Mutational analysis of a minibinder against a collagen triple helix repeat domain protein

The target was a collagen triple helix repeat domain protein, possibly a single domain of it. Its binding site comprised a β-strand available for backbone pairing, together with neighboring strands and loops.

Target sequence: MAPDGNKVYVTNTGSNTVSVIDTTADNVTATVPVGDGDTPSDIAVSPDGKKAYVTISGNYNDSGNTVSVIDTVNNTVTATVPVGITPLGVAVTPDGKNVYVTNAKSDNVSVIDTDTDTVTATVNVGVHPTSVMSI

Starting 84-residue minibinder: SEEKIFKFLMKIIKEAEEKKQLPTIKIYKKAASEEEYEKRKKLMERIKEEVKKNPNVEATFRLERALNGGITLTIKVRYVPSHQ

All structures and effects on binding were computed rather than measured. In the starting model, the binder's first strand paired with target Lys7, Tyr9 and Thr11, its first helix lay against target Val10, Ile21 and Thr23, and a loop reached target Pro47 and Pro94. Each design was made from, and compared with, the current lead, initially the starting sequence.

1. F8Y was flagged by the prediction as probably indistinguishable from the current lead. Phe8, in the binder's first helix, rested against target Ile21, and tyrosine did the same, suggesting that the added hydroxyl neither helped nor obstructed. The mutation was not kept.

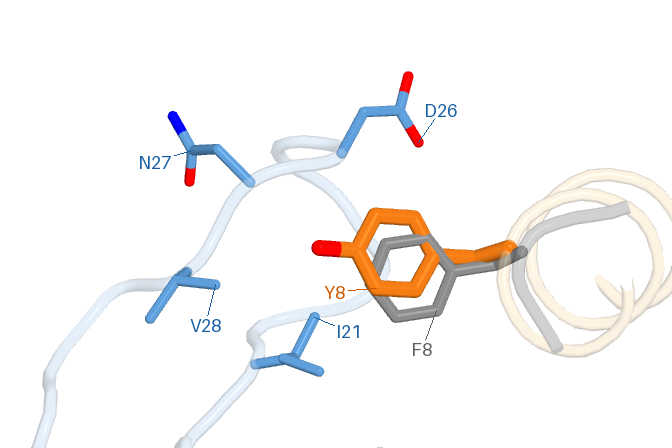
F8Y near target Ile21, Asp26, Asn27 and Val28, with the old side chain gray, the new one orange and target residues blue. Here and below, any dashes link polar atoms that lie close in one sampled model; the text follows the consensus of the predictions, so the two can differ.

2. With P23L, the binder was predicted to bind less avidly. Proline and leucine at this loop position both only grazed target Val10 and Thr11, but binder Ile5 lost its contact with target Asn6. Proline's restricted backbone may have helped position the adjoining strand, and it was retained.

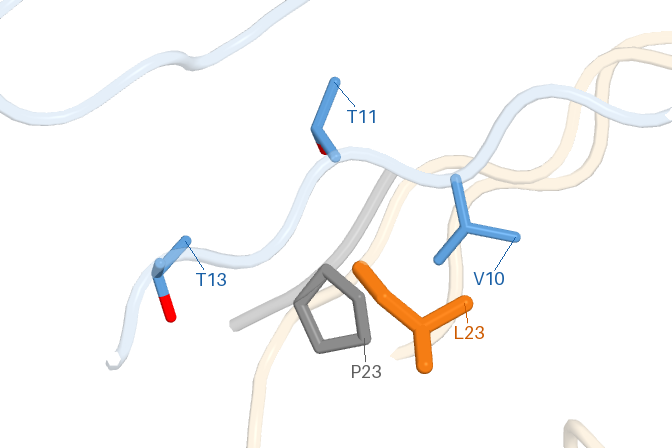
P23L beside target Val10, Thr11 and Thr13.

3. L67S was modelled as a probable wash. Binder Leu67 lay against target Pro94 from a loop, whereas the smaller serine scarcely reached it. That nonpolar contact apparently contributed little, and the current lead was unchanged.

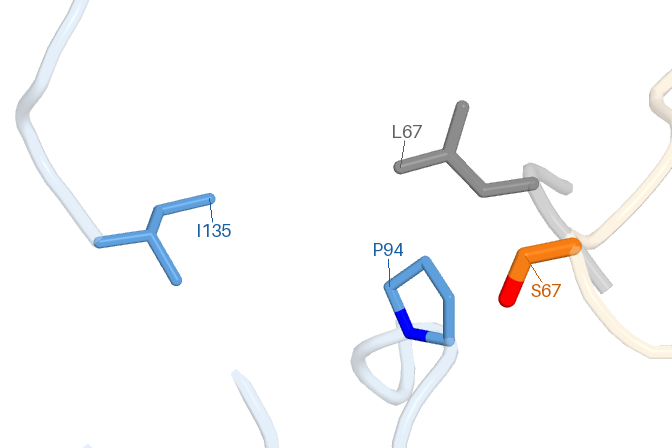
L67S with target Pro94 and Ile135.

4. With I27E+K30F in place, predicted binding was far weaker than for the current lead. Binder Ile27 had packed against target Val8, while Lys30 had only skirted target Pro47 and Asp48. The variant could not be placed reliably, so its contacts were unknown. A carboxylate facing nonpolar Val8 was a plausible cause, although the mutations were not separated. Neither was kept.

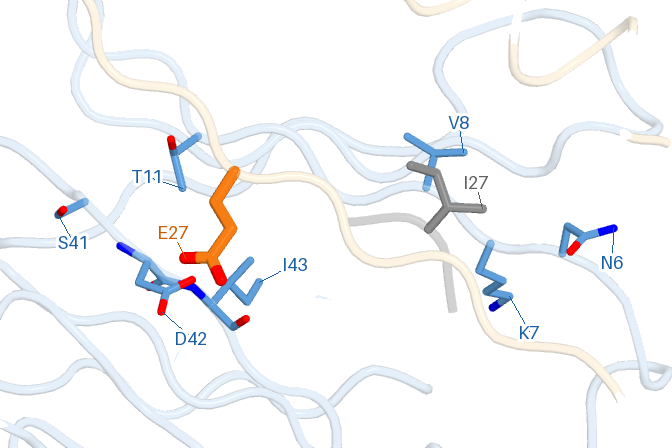
I27E, with the variant laid onto the earlier design's pose, near target Asn6, Lys7 and Val8.

5. The modelled interaction between the target and the Y28E+K29N variant suffered severely. Binder Tyr28 had paired with the backbone of target Lys7, contacted Val45 and hydrogen-bonded to the Pro47 backbone, while binder Lys29 had leaned on target Asn6. No dependable arrangement emerged for the variant, which was dropped. Glutamate offers neither tyrosine's ring nor its hydroxyl donor, which may have mattered, but K29N could also have contributed.

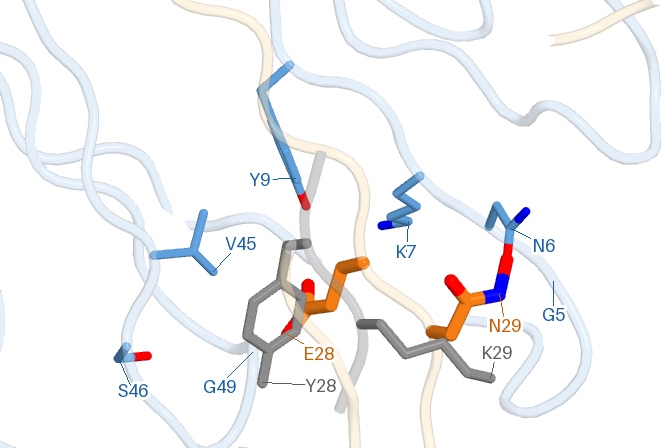
Y28E+K29N among target Asn6, Lys7, Tyr9, Val45 and Gly49.

6. Our calculations indicated that L9V+L22N+G70S strongly favored complex formation. Binder Gly70 had made no persistent contact, whereas Ser70 sat against target Pro47 and hydrogen-bonded to its backbone. Binder Leu67 also gained contact with target Asp95. Val9 and Asn22 did not steadily engage the target, giving up Leu9's marginal contact with target Val8 and Leu22's backbone hydrogen bond to target Thr13. The serine offered the most visible explanation, though effects within the binder's fold could not be excluded. All three mutations entered the current lead.

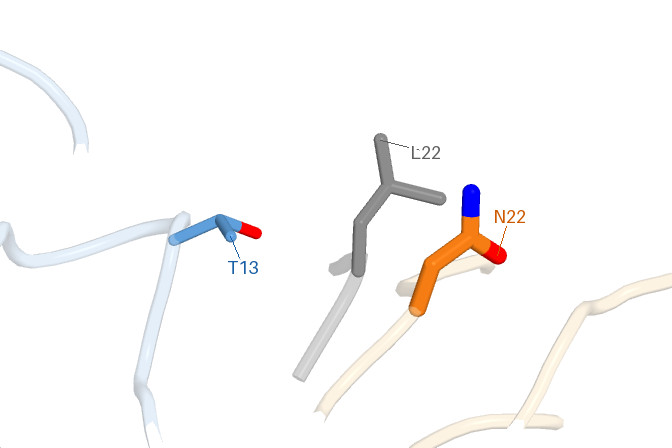
L22N next to target Thr13.

7. I5E was flagged as probably equivalent to the current lead in predicted binding. Ile5, in the binder's first helix, contacted target Asn6 and Thr23. Glutamate preserved the Thr23 contact and hydrogen-bonded to Asn6, so this polar patch seemed to accept either kind of interaction. Ile5 was retained.

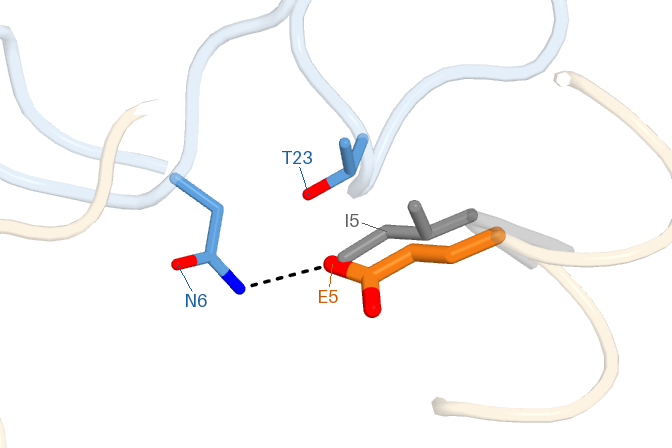
I5E with target Asn6 and Thr23.

8. With I25K+K30R, the binder was expected to bind far less avidly. Binder Ile25 had packed against target Val10 from the pairing strand, and Lys30 had lain at the fringe of target Gly5 and Asp48. The variant's position on the target was uncertain. Because K30R conserved a peripheral charge, placing lysine against valine was the likelier, though unisolated, cause. Both mutations were discarded.

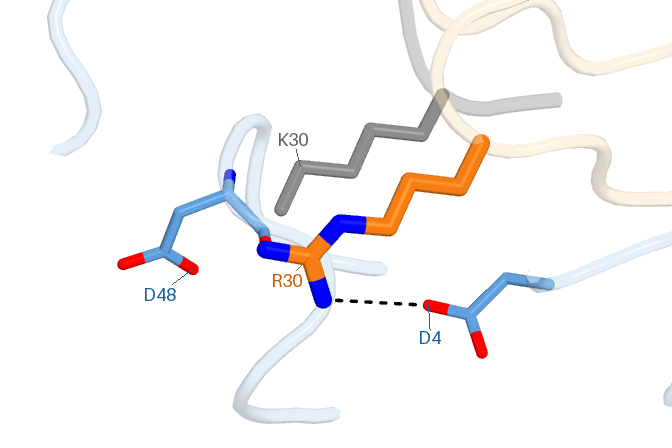
K30R near target Asp4 and Asp48.

9. S1R+N68W was computed to be a probable impairment, and a large one. Binder residue 1 only brushed target Asp4 as either serine or arginine. Binder Asn68 had nestled against target Pro47 and hydrogen-bonded to its backbone, whereas tryptophan made only glancing contact. This suggested that a compact polar residue suited the loop better, although neither mutation was tested alone. The current lead stood.

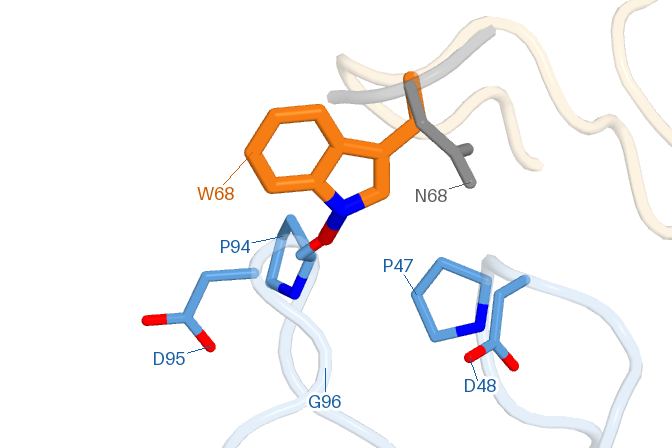
N68W among target Pro47, Asp48, Pro94 and Asp95.

10. With E17V+Q21S+K29A in place, predicted binding was about the same as for the current lead. Binder position 17 stayed off the interface, and position 21 remained marginal near target Thr13. Binder Lys29 had contacted target Asp4, Gly5 and Asn6 and hydrogen-bonded to the Asp4 backbone, while alanine merely grazed Asn6. Binder Phe8 gained contact with target Val8, so the lysine's interactions were either dispensable or offset. None of the mutations was kept.

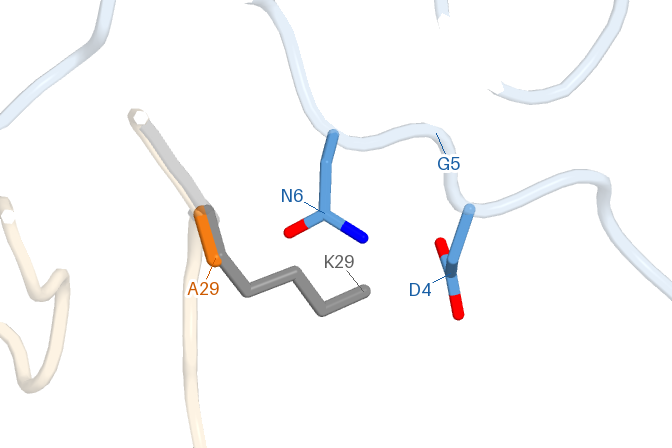
K29A beside target Asp4, Gly5 and Asn6.

11. The predicted interaction between the target and the F8I variant benefited. In the current lead, binder Phe8 lay against target Ile21, Asp26 and Asn27. Isoleucine kept the Ile21 contact and exchanged the others for Thr23. A branched aliphatic side chain appeared to fit this surface better than an aromatic ring, consistent with the lack of gain from tyrosine. F8I was carried forward.

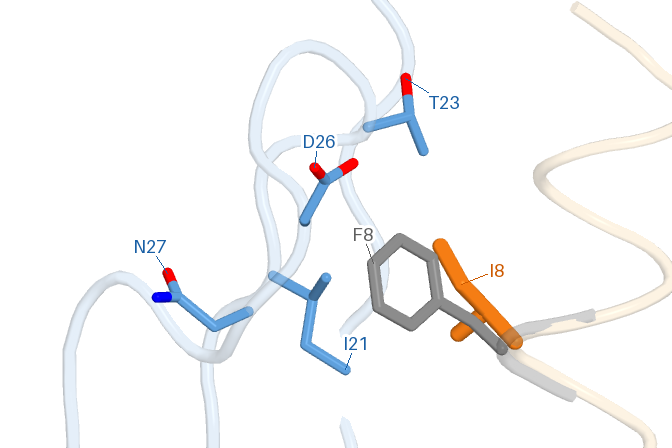
F8I with target Ile21, Thr23, Asp26 and Asn27.

12. Our calculations indicated that T24A+K26A favored complex formation. Both binder positions kept their backbone pairing, with target Thr11 and Tyr9 respectively, but lost side-chain hydrogen bonds to the backbones of target Ser41 and Ile43. Binder Ala24 and Lys76 now contacted target Asp42, while binder Arg62 formed a salt bridge with it and a hydrogen bond to the target Val90 backbone. Shorter side chains may have let the binder's neighboring strands approach. Both mutations joined the current lead.

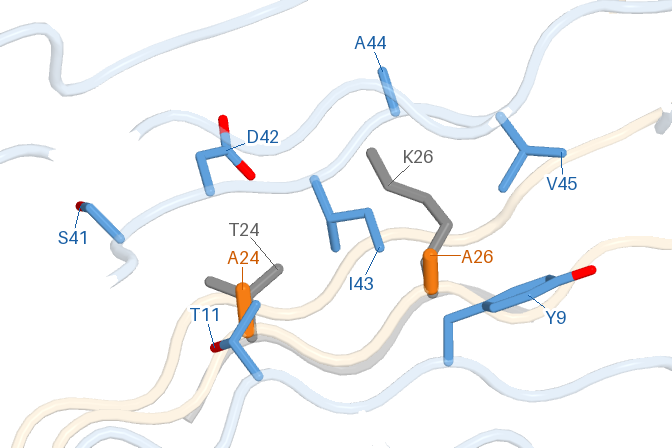
T24A+K26A with target Tyr9, Thr11, Ser41, Asp42 and Ile43.

13. A24L+Y28E was flagged by the prediction as probably much looser than the current lead. Backbone pairing survived, and binder Leu24 added contacts with target Thr11 and Ile43. Binder Glu28 still reached target Val45 and the Gly49 backbone but lost tyrosine's hold on Pro47. Binder Ile8, Ile25 and Lys76 also lost their packing against target Thr23, Val10 and Asp42, respectively. Extra bulk at position 24, loss of the ring, or both may have shifted the binder. The design was set aside.

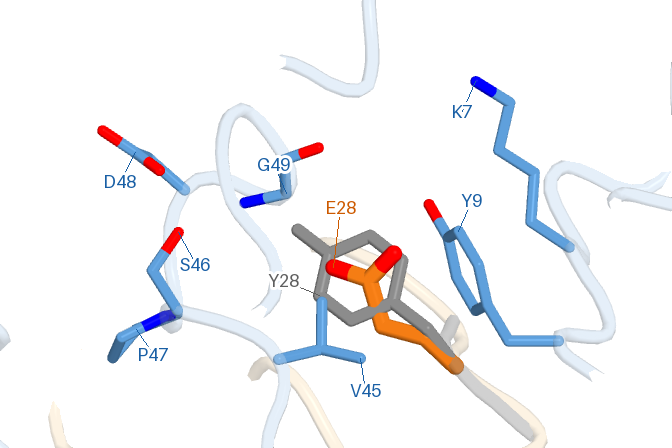
Y28E among target Lys7, Val45, Pro47 and Gly49.

14. With R62K, the binder was predicted to bind much as before. Lysine, in the binder's second strand, hardly reached target Val90 and Ala91, and lacked arginine's salt bridge to Asp42 and hydrogen bond to Val90. Binder Lys4 also lost its hydrogen bond to the target Thr23 backbone. These losses did not explain the neutral result, which argued against Arg62's bonds alone accounting for the gain in design 12. Arginine was retained.

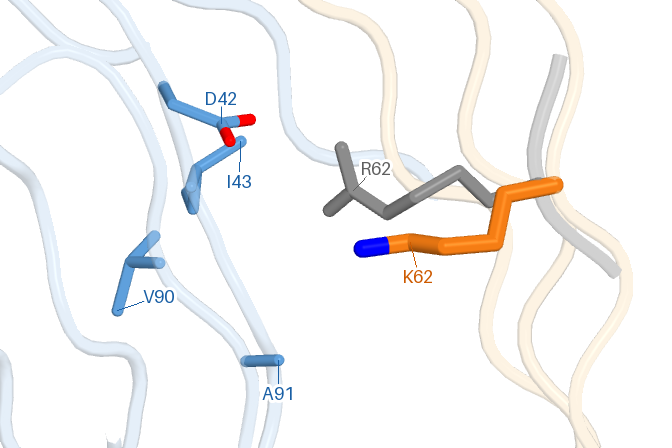
R62K near target Asp42, Ile43, Val90 and Ala91.

15. A24T+I27V was a probable wash in the calculations. Binder Thr24 regained its hydrogen bond to the target Ser41 backbone and touched Ile43, while Val27 preserved isoleucine's contact with target Val8. Binder Arg62 and Lys76 lost hydrogen bonds to the backbones of target Val90 and Leu88. Gains and losses from these conservative mutations may have balanced, and neither was adopted.

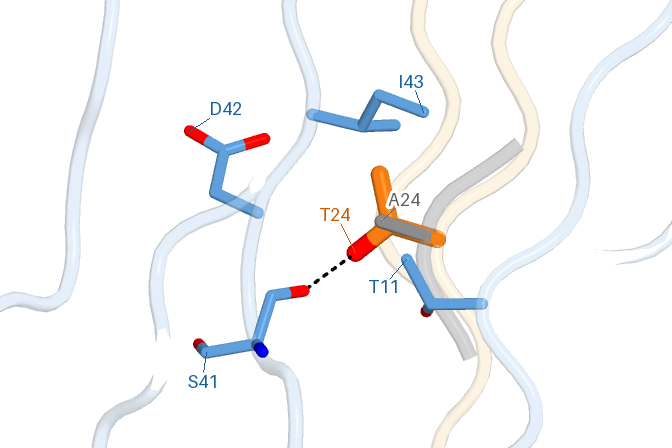
A24T beside target Thr11, Ser41, Asp42 and Ile43.

16. With I5H+P23V+S70Y in place, modelled binding was weaker than for the current lead. Binder His5 kept isoleucine's contacts and added a hydrogen bond to target Thr23, while position 23 of the binder remained peripheral. Binder Tyr70 still touched target Pro47 but lacked serine's hydrogen bond. Binder Asn68 disengaged from Pro47 and Ile25 from target Val10, although Arg62 gained a bond to the target Ile43 backbone. Crowding by tyrosine or loss of the binder's proline could have been responsible. The mutations were not kept.

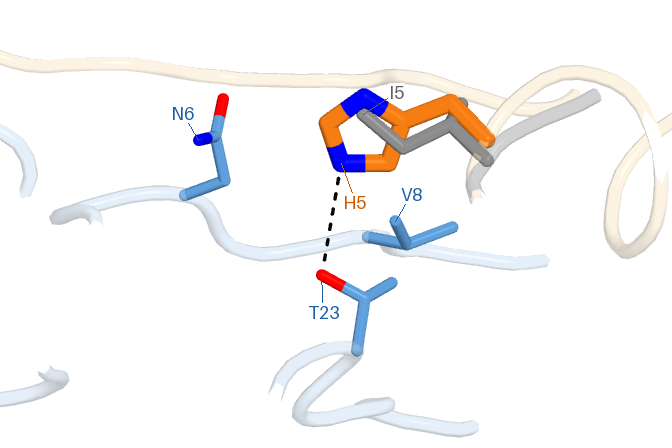
I5H with target Asn6, Val8 and Thr23.

17. The computed interaction between the target and the I8Q+A24D+K29Y variant suffered greatly. Binder Gln8 lost isoleucine's packing against target Ile21 and Thr23. Binder Asp24 kept its backbone pairing but brought a negative charge close to target Asp42. Binder Tyr29 still contacted target Asn6, without lysine's bond to Asp4. Elsewhere, binder Ile5 and Arg40 lost interactions with Asn6, and Lys4 its hydrogen bond to Thr23. Charge repulsion and poorer helix packing were both plausible causes, and the design was dropped.

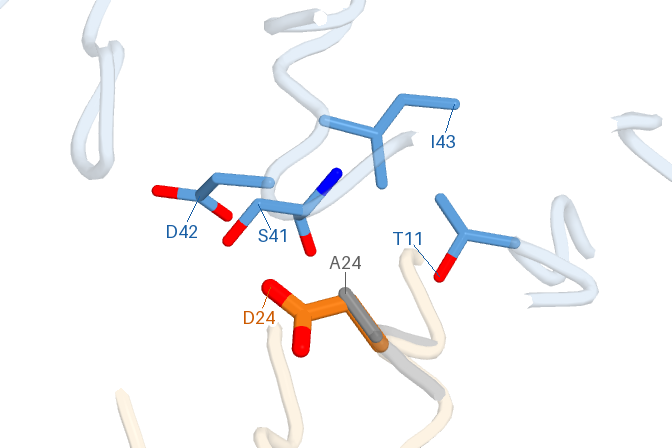
A24D near target Thr11, Ser41, Asp42 and Ile43.

The best design overall was design 12, which carried F8I+L9V+L22N+T24A+K26A+G70S. Its interface was modelled with confidence, and its predicted binding was far better than that of the starting binder.

Final sequence: SEEKIFKIVMKIIKEAEEKKQNPAIAIYKKAASEEEYEKRKKLMERIKEEVKKNPNVEATFRLERALNGSITLTIKVRYVPSHQ

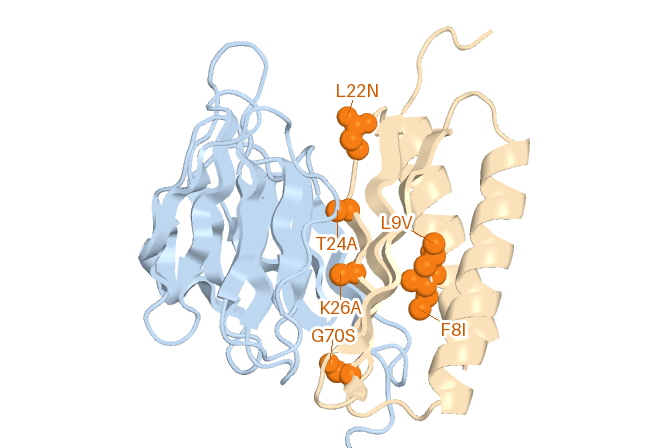
The final complex, with the target pale blue, the binder pale orange and side chains that differ from the start as orange spheres.

Overall, the predictions favored a binder whose residues 24, 26 and 28 paired through their backbones with target Thr11, Tyr9 and Lys7. Along that strand, they favored branched nonpolar residues at 25 and 27 against target Val10 and Val8, tyrosine at 28 toward target Val45 and Pro47, and alanines at 24 and 26, with threonine apparently tolerated at 24. Around it, the preferred binder had isoleucine at 8 against target Ile21, proline at 23, and compact hydrogen-bond donors, Asn68 and Ser70, at target Pro47. Binder positions 5, 29, 62 and 67 each accepted a substitution with little predicted effect. The features to avoid, inferred mostly from combined mutations, were charge at 25, 27 or 28, an acidic or bulky residue at 24 beside target Asp42, glutamine at 8, replacement of Pro23, and large aromatic residues at 68 or 70.